Tuning a minibinder against a Mesorhizobium substrate-binding protein

The target is an ABC transporter substrate-binding protein, or possibly one domain of it, from an unclassified Mesorhizobium: MRLVQETAAAIAQIRAQFSGRADQPLAVVSMFDDRHVRVYGKGSLFQDVLDRLSLTNAWTAPTDSWGFSMLGIEELVAIGEARVISLDPIPPHVKIRIDQSSLWANLPCVKAGNVRTIPPVWPFGGLAAATRFATFLARA

The starting design is a helical minibinder of 73 residues: SGFKRLFEAGRELQKSDKSDQEKYEELLRVAREISSDPKAARFLASPIYELIMMGMNLDEYEEQLEKLVKRFQ

The predicted pose of the binder on its target:
Amino acid sequence: MRLVQETAAAIAQIRAQFSGRADQPLAVVSMFDDRHVRVYGKGSLFQDVLDRLSLTNAWTAPTDSWGFSMLGIEELVAIGEARVISLDPIPPHVKIRIDQSSLWANLPCVKAGNVRTIPPVWPFGGLAAATRFATFLARA
Amino acid sequence: SGFKRLFEAGRELQKSDKSDQEKYEELLRVAREISSDPKAARFLASPIYELIMMGMNLDEYEEQLEKLVKRFQ
Repeated sequence: MRLVQETAAAIAQIRAQFSGRADQPLAVVSMFDDRHVRVYGKGSLFQDVLDRLSLTNAWTAPTDSWGFSMLGIEELVAIGEARVISLDPIPPHVKIRIDQSSLWANLPCVKAGNVRTIPPVWPFGGLAAATRFATFLARA
Repeated sequence: SGFKRLFEAGRELQKSDKSDQEKYEELLRVAREISSDPKAARFLASPIYELIMMGMNLDEYEEQLEKLVKRFQ
């Protein structure tokens, strides 16, 4: 139980760093092609961390048993101008195509300038990954 | 099995000097042997690609990766 308690304590300390930013919903995504996006929701590591940080996940639709959904990129219109946390890695050819995509560019969240990329966190990892995500999110 | 082929491909790619893009494309190619659906193949390849790019020991994740592959089917 010591590792669970240490993780909870670490996340609680990180939570204080969100003062003044905690009220805007955010979505966590990964991109491995230029037409689809993996969006994390209920059942994911990222949802668990968001809950512990008292942050709101902008993606509230049901997810599969792995804690995510694969969407067409255009479906991100559903989150409006919410923050988007994009996890690395993005394959280089995908990044180029996304940067050239008018579909991506016209999403409200992209037009609002609300997309940030953070370093990799393995979505199916354990408690150490949870702390890693919280740390990166506080710096975004 | 298809999972074993995908996992072994990941282990070999992690040791190789191929570029990040070449590693992803090879993982995707092998994943298509498990599923001809391009969307499903991307789901199968990407968790292993993530671990490789993070420098993780794939052997420590074999059981969890196998469970993920089974859930995609």

The site on the target is mostly loops. They present the aromatic rings of F32, W66, W122 and F124, the prolines P89, P91, P120 and P123, and the acidic D33. Strands add H36, R38, F68 and M70, and P92 and H93 sit in a helix. The binder lays its third helix across this surface, flanked by its second and fourth.

Every structure and every change in binding here is computed, and none is measured. Each round swaps one or more binder residues in the best design so far and is compared with that design.

Round 1 tries Y49→K in the third helix, where the tyrosine rests against the target's P89 and P91. Predicted binding after the swap is weaker. No reliable bound arrangement emerges, so there are no new contacts to read. Aromatic rings stack well on prolines, and a flexible, charged lysine is probably a poor substitute.

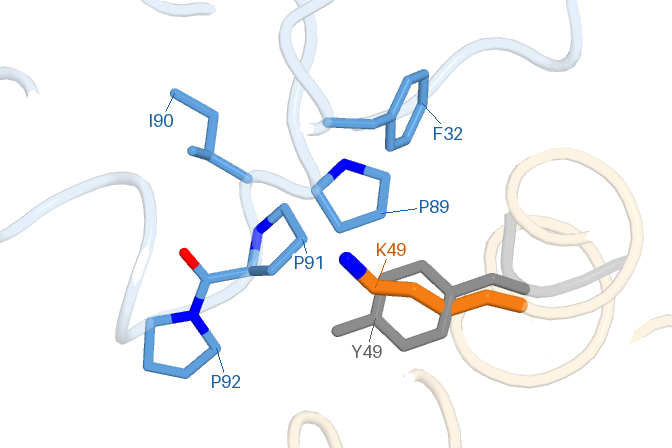
Y49→K, laid onto the earlier pose near the target's P89 and P91, with the old side chain gray, the new one orange and target residues blue. The close-ups each come from a single predicted structure, whose polar contacts are dashed; a bond that most other predictions lack is treated as absent in the text.

Round 2 pairs E50→P with L51→I. The glutamate forms a salt bridge with the target's R38 and touches F32, P89, W122 and P123, while the leucine lies against W122. According to the prediction, the pair makes the binder worse at holding the target, and its placement becomes uncertain. Proline tends to break helices, which makes it the natural suspect, though neither swap is tested alone.

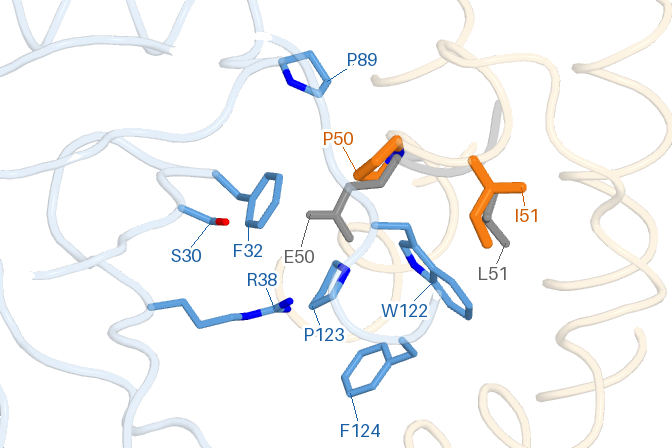
E50→P and L51→I near the target's F32, R38 and W122.

Round 3 combines E25→N, K39→M, Y49→M and E50→L. E25 only grazes the target's H93 and K39 leans on its M70, while Y49 covers the prolines and E50 pairs with R38. The likely effect is that binding gets weaker. The complex is too uncertain to interpret, but losing both the ring at 49 and the glutamate at 50 could explain it.

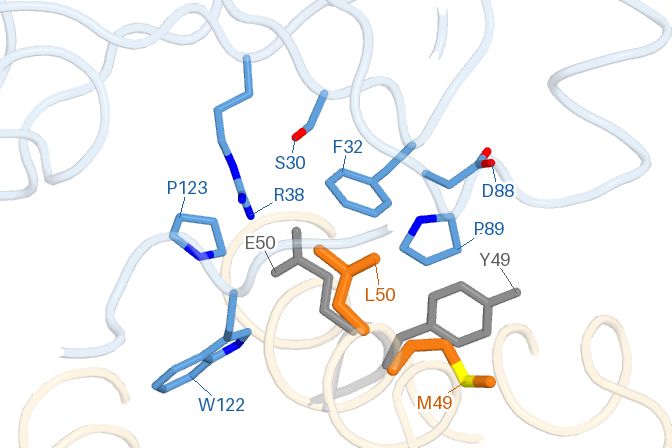
E50→L and Y49→M, laid onto the earlier pose near the target's F32, R38 and P89.

Round 4 makes F43→Y, Y49→L, L51→I and M54→I. In that order, the old residues touch the target's F68, its P89 and P91, its W122, and its P120 and W122. Computed binding after these swaps is weaker, with no dependable fit. They look conservative, but isoleucine branches close to the backbone and leucine has no flat face, so a greasy side chain of another shape may not suffice.

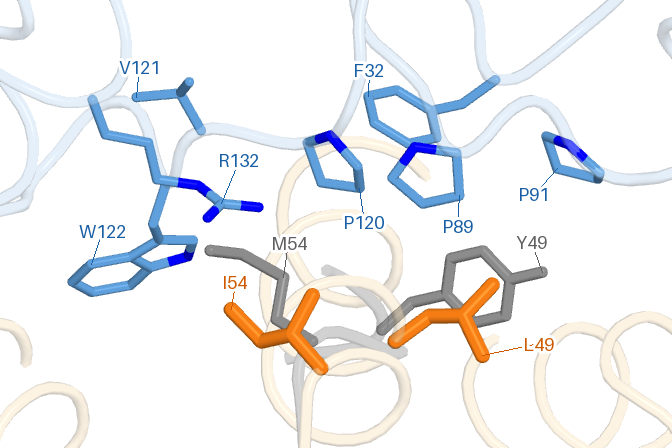
M54→I and Y49→L, laid onto the earlier pose near the target's P89, P91, P120 and W122.

Round 5 tests S46→V. This serine in the third helix sits against the target's F32 and hydrogen-bonds to its R38. The prediction is that valine leaves the binder worse at holding the target, and no clear docking is found. Valine cannot accept a hydrogen bond through its side chain, so it plausibly leaves the arginine beside a greasy group with no partner.

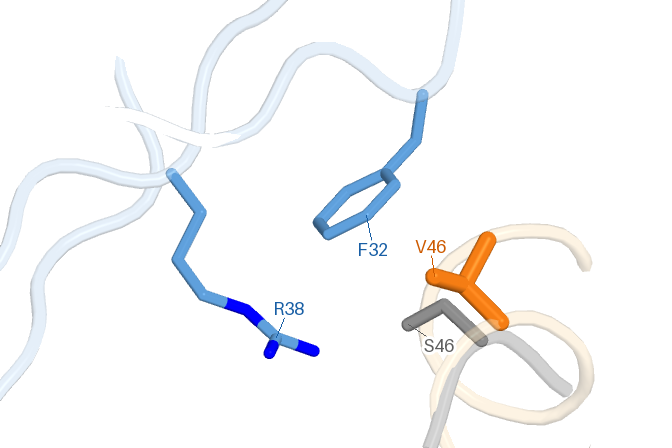
S46→V beside the target's F32 and R38.

Round 6 brings L51→A and R71→M. Each old residue touches a target tryptophan, L51 meeting W122 and R71, from the fourth helix, meeting W66. The expected effect is that binding gets weaker. The binder's position is again unresolved. Alanine may leave a gap beside W122, though the arginine's loss could matter too.

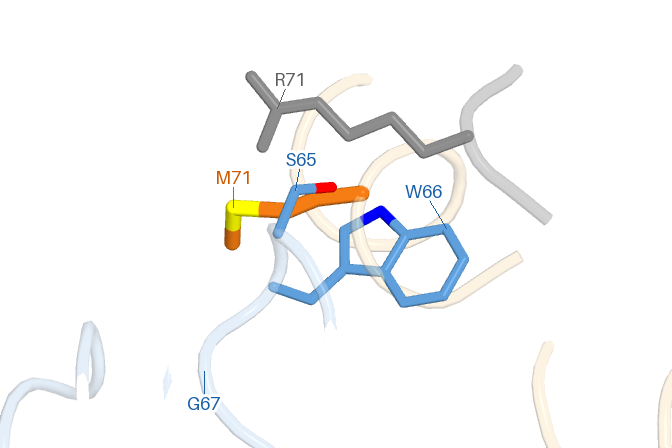
R71→M, laid onto the earlier pose near the target's S65 and W66.

Round 7 tries M54→L with L65→Q. Both old residues help surround the target's W122, and M54 also reaches P120. Modelled binding after the pair is weaker, and no trustworthy complex forms. Leucine has less reach than methionine and glutamine is polar, so either might loosen the pocket around the tryptophan.

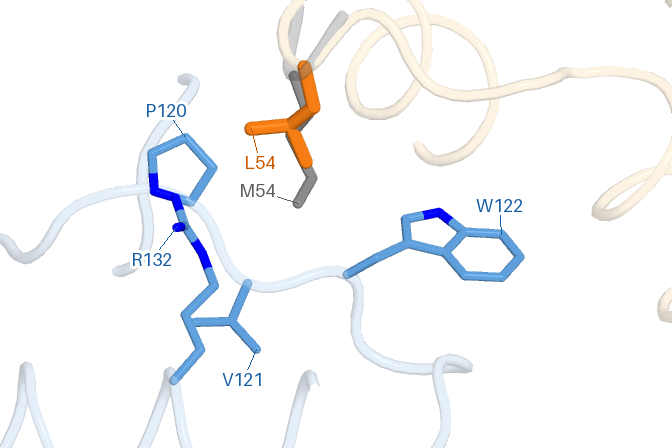
M54→L, laid onto the earlier pose near the target's P120, V121 and W122.

Round 8 makes R42→S, F43→M, L51→Y and L68→A. R42 forms a salt bridge with the target's D33 and a hydrogen bond with H36. F43 touches the target's F68, both leucines touch W122, and L68 also meets F124. By the prediction, the set makes the binder worse at holding the target. With no settled placement and changes spread across the interface, the cause stays open. Like all the variants before it, this one is dropped.

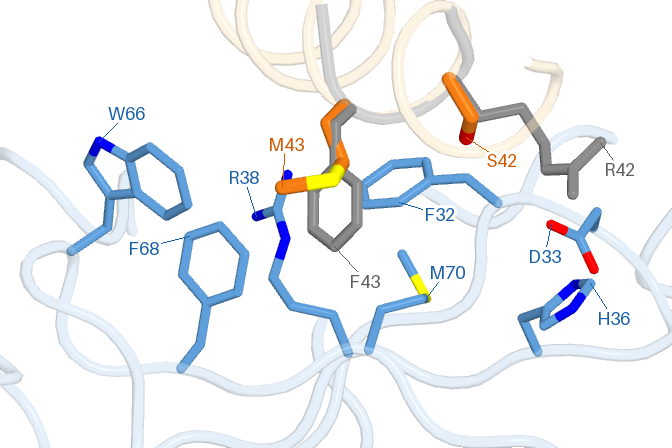
F43→M and R42→S, laid onto the earlier pose near the target's D33, H36 and F68.

Round 9 combines E25→I, S46→Q, Y49→H and M53→G. E25 brushes the target's H93, S46 meets F32 and R38, Y49 covers P89 and P91, and M53 touches P89. The likely effect is that binding gets neither stronger nor weaker, so the starting design stays.

The binder shifts on the target. Q46 keeps the hydrogen bond to R38, but I25 and H49 make no lasting contact and G53 hardly reaches P89. The binder's F43 picks up the target's D64, while P47 loses its backbone hydrogen bond to W122 and E50 leaves P123. The altered seating may offset these losses.

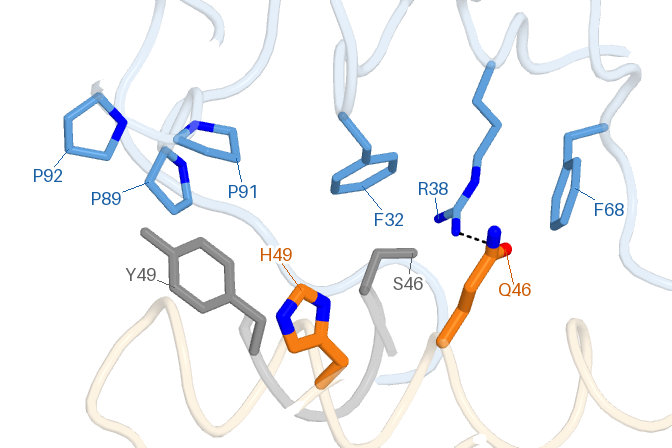
S46→Q and Y49→H near the target's F32, R38, P89 and P91.

Round 10 takes Y49→H alone, again replacing the ring on the target's P89 and P91. Predicted binding after this swap is weaker, with no convincing bound position, and the tyrosine stays. Histidine is smaller and more polar, so it probably covers the prolines less well. Its tolerance in round 9 seems to depend on the accompanying swaps and the shifted fit.

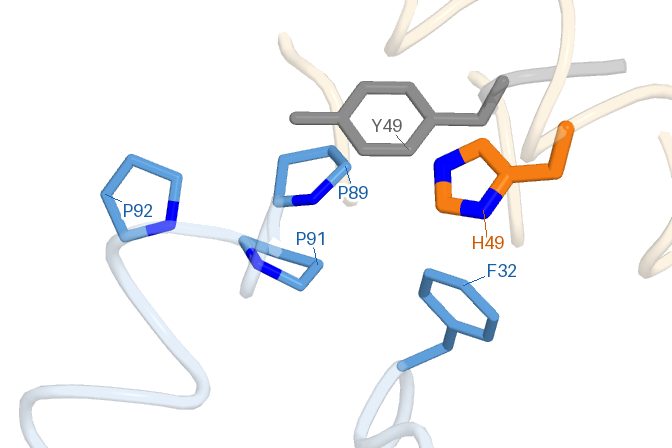
Y49→H beside the target's P89 and P91.

Round 11 tries R42→Y in the third helix, replacing the arginine that bonds with the target's D33 and H36. According to the prediction, this makes the binder better at holding the target, and it becomes the best design so far. The tyrosine gives up those polar links and settles against the target's F32 and M70. Burying a ring on that hydrophobic patch is probably worth more than a salt bridge that competes with water.

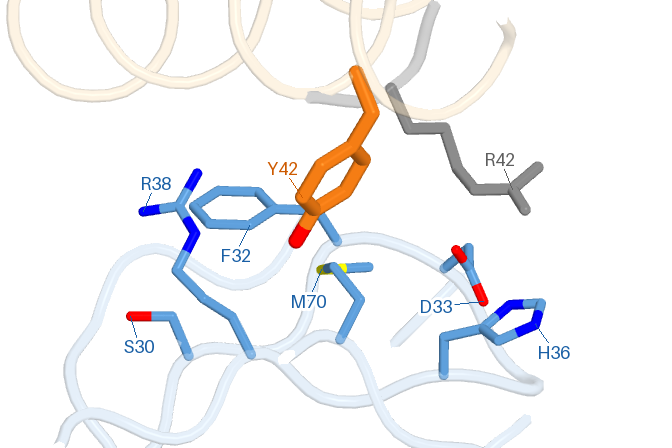
R42→Y among the target's F32, D33, H36 and M70.

Round 12 tests F43→N. In the design carrying Y42, this phenylalanine touches the target's W66 and F68. The expected effect is that binding gets neither stronger nor weaker, and the swap is not kept. Asparagine holds on to F68, loses W66 and hydrogen-bonds to the target's D64. Elsewhere, the binder's Y24 gains a hydrogen bond to D33 and M54 reaches P89, while D20 leaves P92 and E50 leaves P89. It looks like an even trade, suggesting that position 43 does not require a ring.

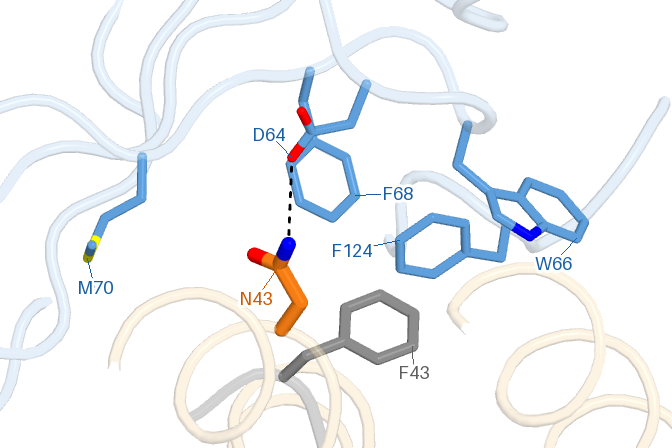
F43→N near the target's D64, W66 and F68.

Round 13 pairs Q21→G with L68→M. Q21, in the second helix, touches the target's H93, and L68, in the fourth, now lies against W66, W122 and F124. Computed binding after the pair is much stronger, and both swaps are carried forward.

Methionine meets the same rings, and glycine only skims the target's P92. The binder's Q64 recovers a hydrogen bond to the backbone of F124, but E50 loses its salt bridge with R38, Y49 leaves F32 and F72 leaves W66. These contacts do not explain so large a gain, and neither swap can be credited alone.

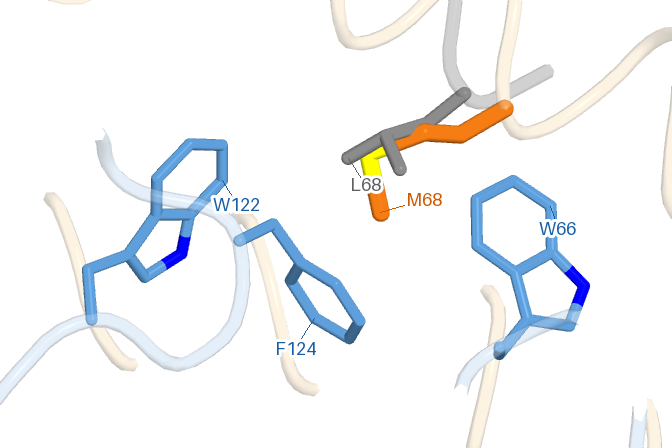
L68→M among the target's W66, W122 and F124.

Round 14 makes F43→L, L65→Y, M68→L and R71→K. At this point F43 touches the target's W66, F68 and F124, L65 touches W122, M68 meets W66, W122 and F124, and R71 leans on W66. The prediction has this set making the binder better at holding the target, so it becomes the best design so far.

L43 keeps only W66, Y65 has no consistent target contact, and K71 just brushes the target's S65 and W66. The restored L68 touches W66 and F124 and hydrogen-bonds to W66 through its backbone. The binder's P47 also gains W66, M54 gains V121, and the backbone of Y42 bonds to R38. A snugger fit around W66 may be the reason, though no single swap is isolated.

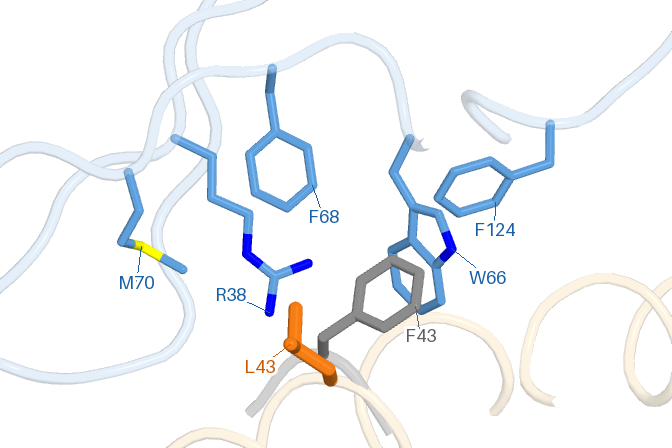
F43→L near the target's W66, F68 and F124.

Round 15 tries Y24→F with S46→L. Y24 touches the target's F32 and P91 and hydrogen-bonds to the backbone of F32, while S46 touches F32 and bonds to R38. The likely effect is that binding gets much weaker, and the binder has no well-defined seat. Each swap removes a hydroxyl, so lost hydrogen bonds are a reasonable explanation. That fits position 46, where valine also fared badly and glutamine was tolerated among other swaps.

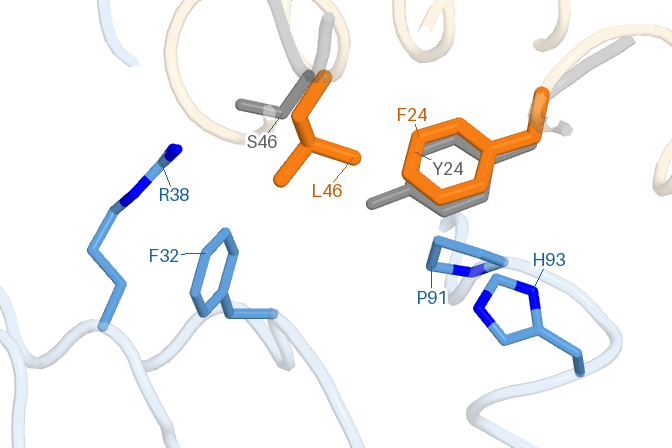
S46→L and Y24→F near the target's F32, R38 and P91.

Round 16 tests Y42→K. The tyrosine now rests on the target's F32 and D33, with its backbone bonded to R38. Predicted binding after the swap is much weaker. Lysine restores a salt bridge with D33, and the binder's E25 picks up H93, but position 42 loses F32 and the bond to R38. With both arginine and lysine trailing tyrosine, covering F32 appears to matter more than pairing charges.

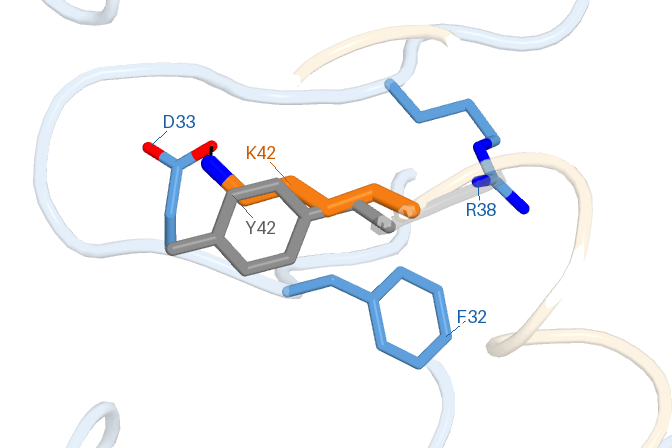
Y42→K beside the target's F32, D33 and R38.

Round 17 combines Y24→K, L43→F, M54→Q and L68→Y. Y24 holds the target's F32 and P91, L43 touches W66, M54 spans P120, V121 and W122, and L68 meets W66 and F124. According to the prediction, the set makes the binder far worse at holding the target, with no credible complex. Polar side chains at 24 and 54 would face hydrophobic surfaces, and larger rings might crowd W66, but these effects cannot be separated.

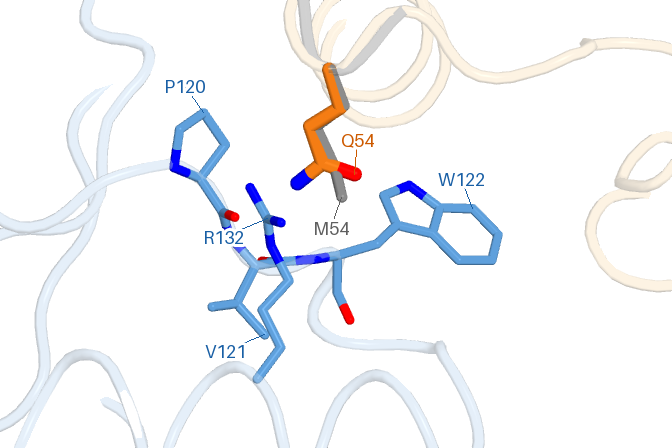
M54→Q, laid onto the earlier pose near the target's P120, V121 and W122.

Round 18 makes L43→Y, P47→I, L51→F and L68→G. P47 nestles among the target's W66, W122 and F124 and hydrogen-bonds to W122 through its backbone. L43 touches W66, L51 touches W122, and L68 meets W66 and F124. The expected effect is that binding gets much weaker. No firm placement results, perhaps because bulkier residues crowd the target's rings while glycine strips away packing.

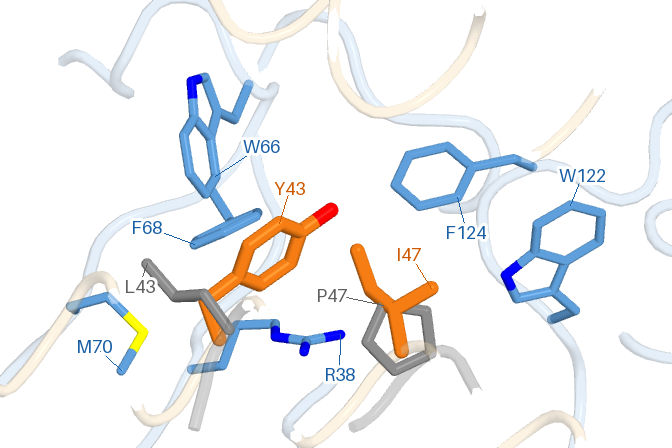
L43→Y and P47→I near the target's W66, W122 and F124.

The best design overall comes from round 14 and carries Q21→G, R42→Y, F43→L, L65→Y and R71→K, with position 68 back at leucine. Its interface is modelled with confidence, and its predicted binding is far stronger than the starting design's.

Its sequence is: SGFKRLFEAGRELQKSDKSDGEKYEELLRVAREISSDPKAAYLLASPIYELIMMGMNLDEYEEQYEKLVKKFQ

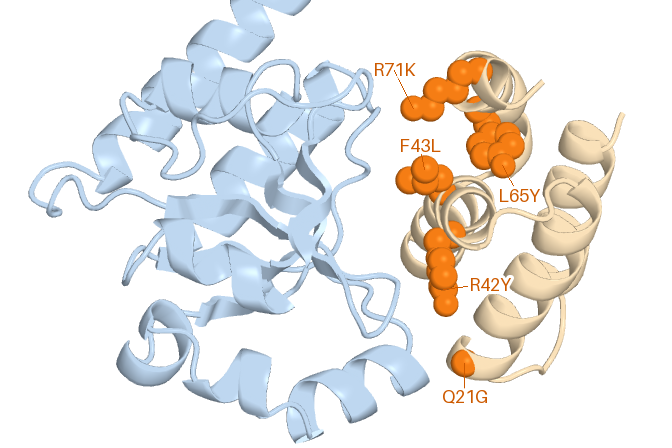
The whole final complex, with the target pale blue, the binder pale orange and side chains that differ from the start as orange spheres.

For this target, the predictions favor covering exposed rings and prolines with closely fitting side chains. Single swaps give the clearest guidance: tyrosine at binder position 42 against the target's F32, tyrosine at 49 over P89 and P91, and a hydrogen-bonding residue such as serine at 46 facing R38.

Evidence from combined swaps is less direct, but favors keeping the binder's Y24 and E50 against the target's F32, and its P47, L51 and M54 around W122, where Y61 and Q64 also sit. Leucine or methionine suits binder position 68, beside the target's W66 and F124. Position 43 is more forgiving, with leucine in the best design, and glycine at 21 arrives with the largest gain without being proven its cause.

The predictions argue against a positive charge in place of Y42, a greasy side chain at 46, lysine or histidine alone at 49, and proline at 50. Salt bridges appear dispensable here, since the best design has neither of those it started with.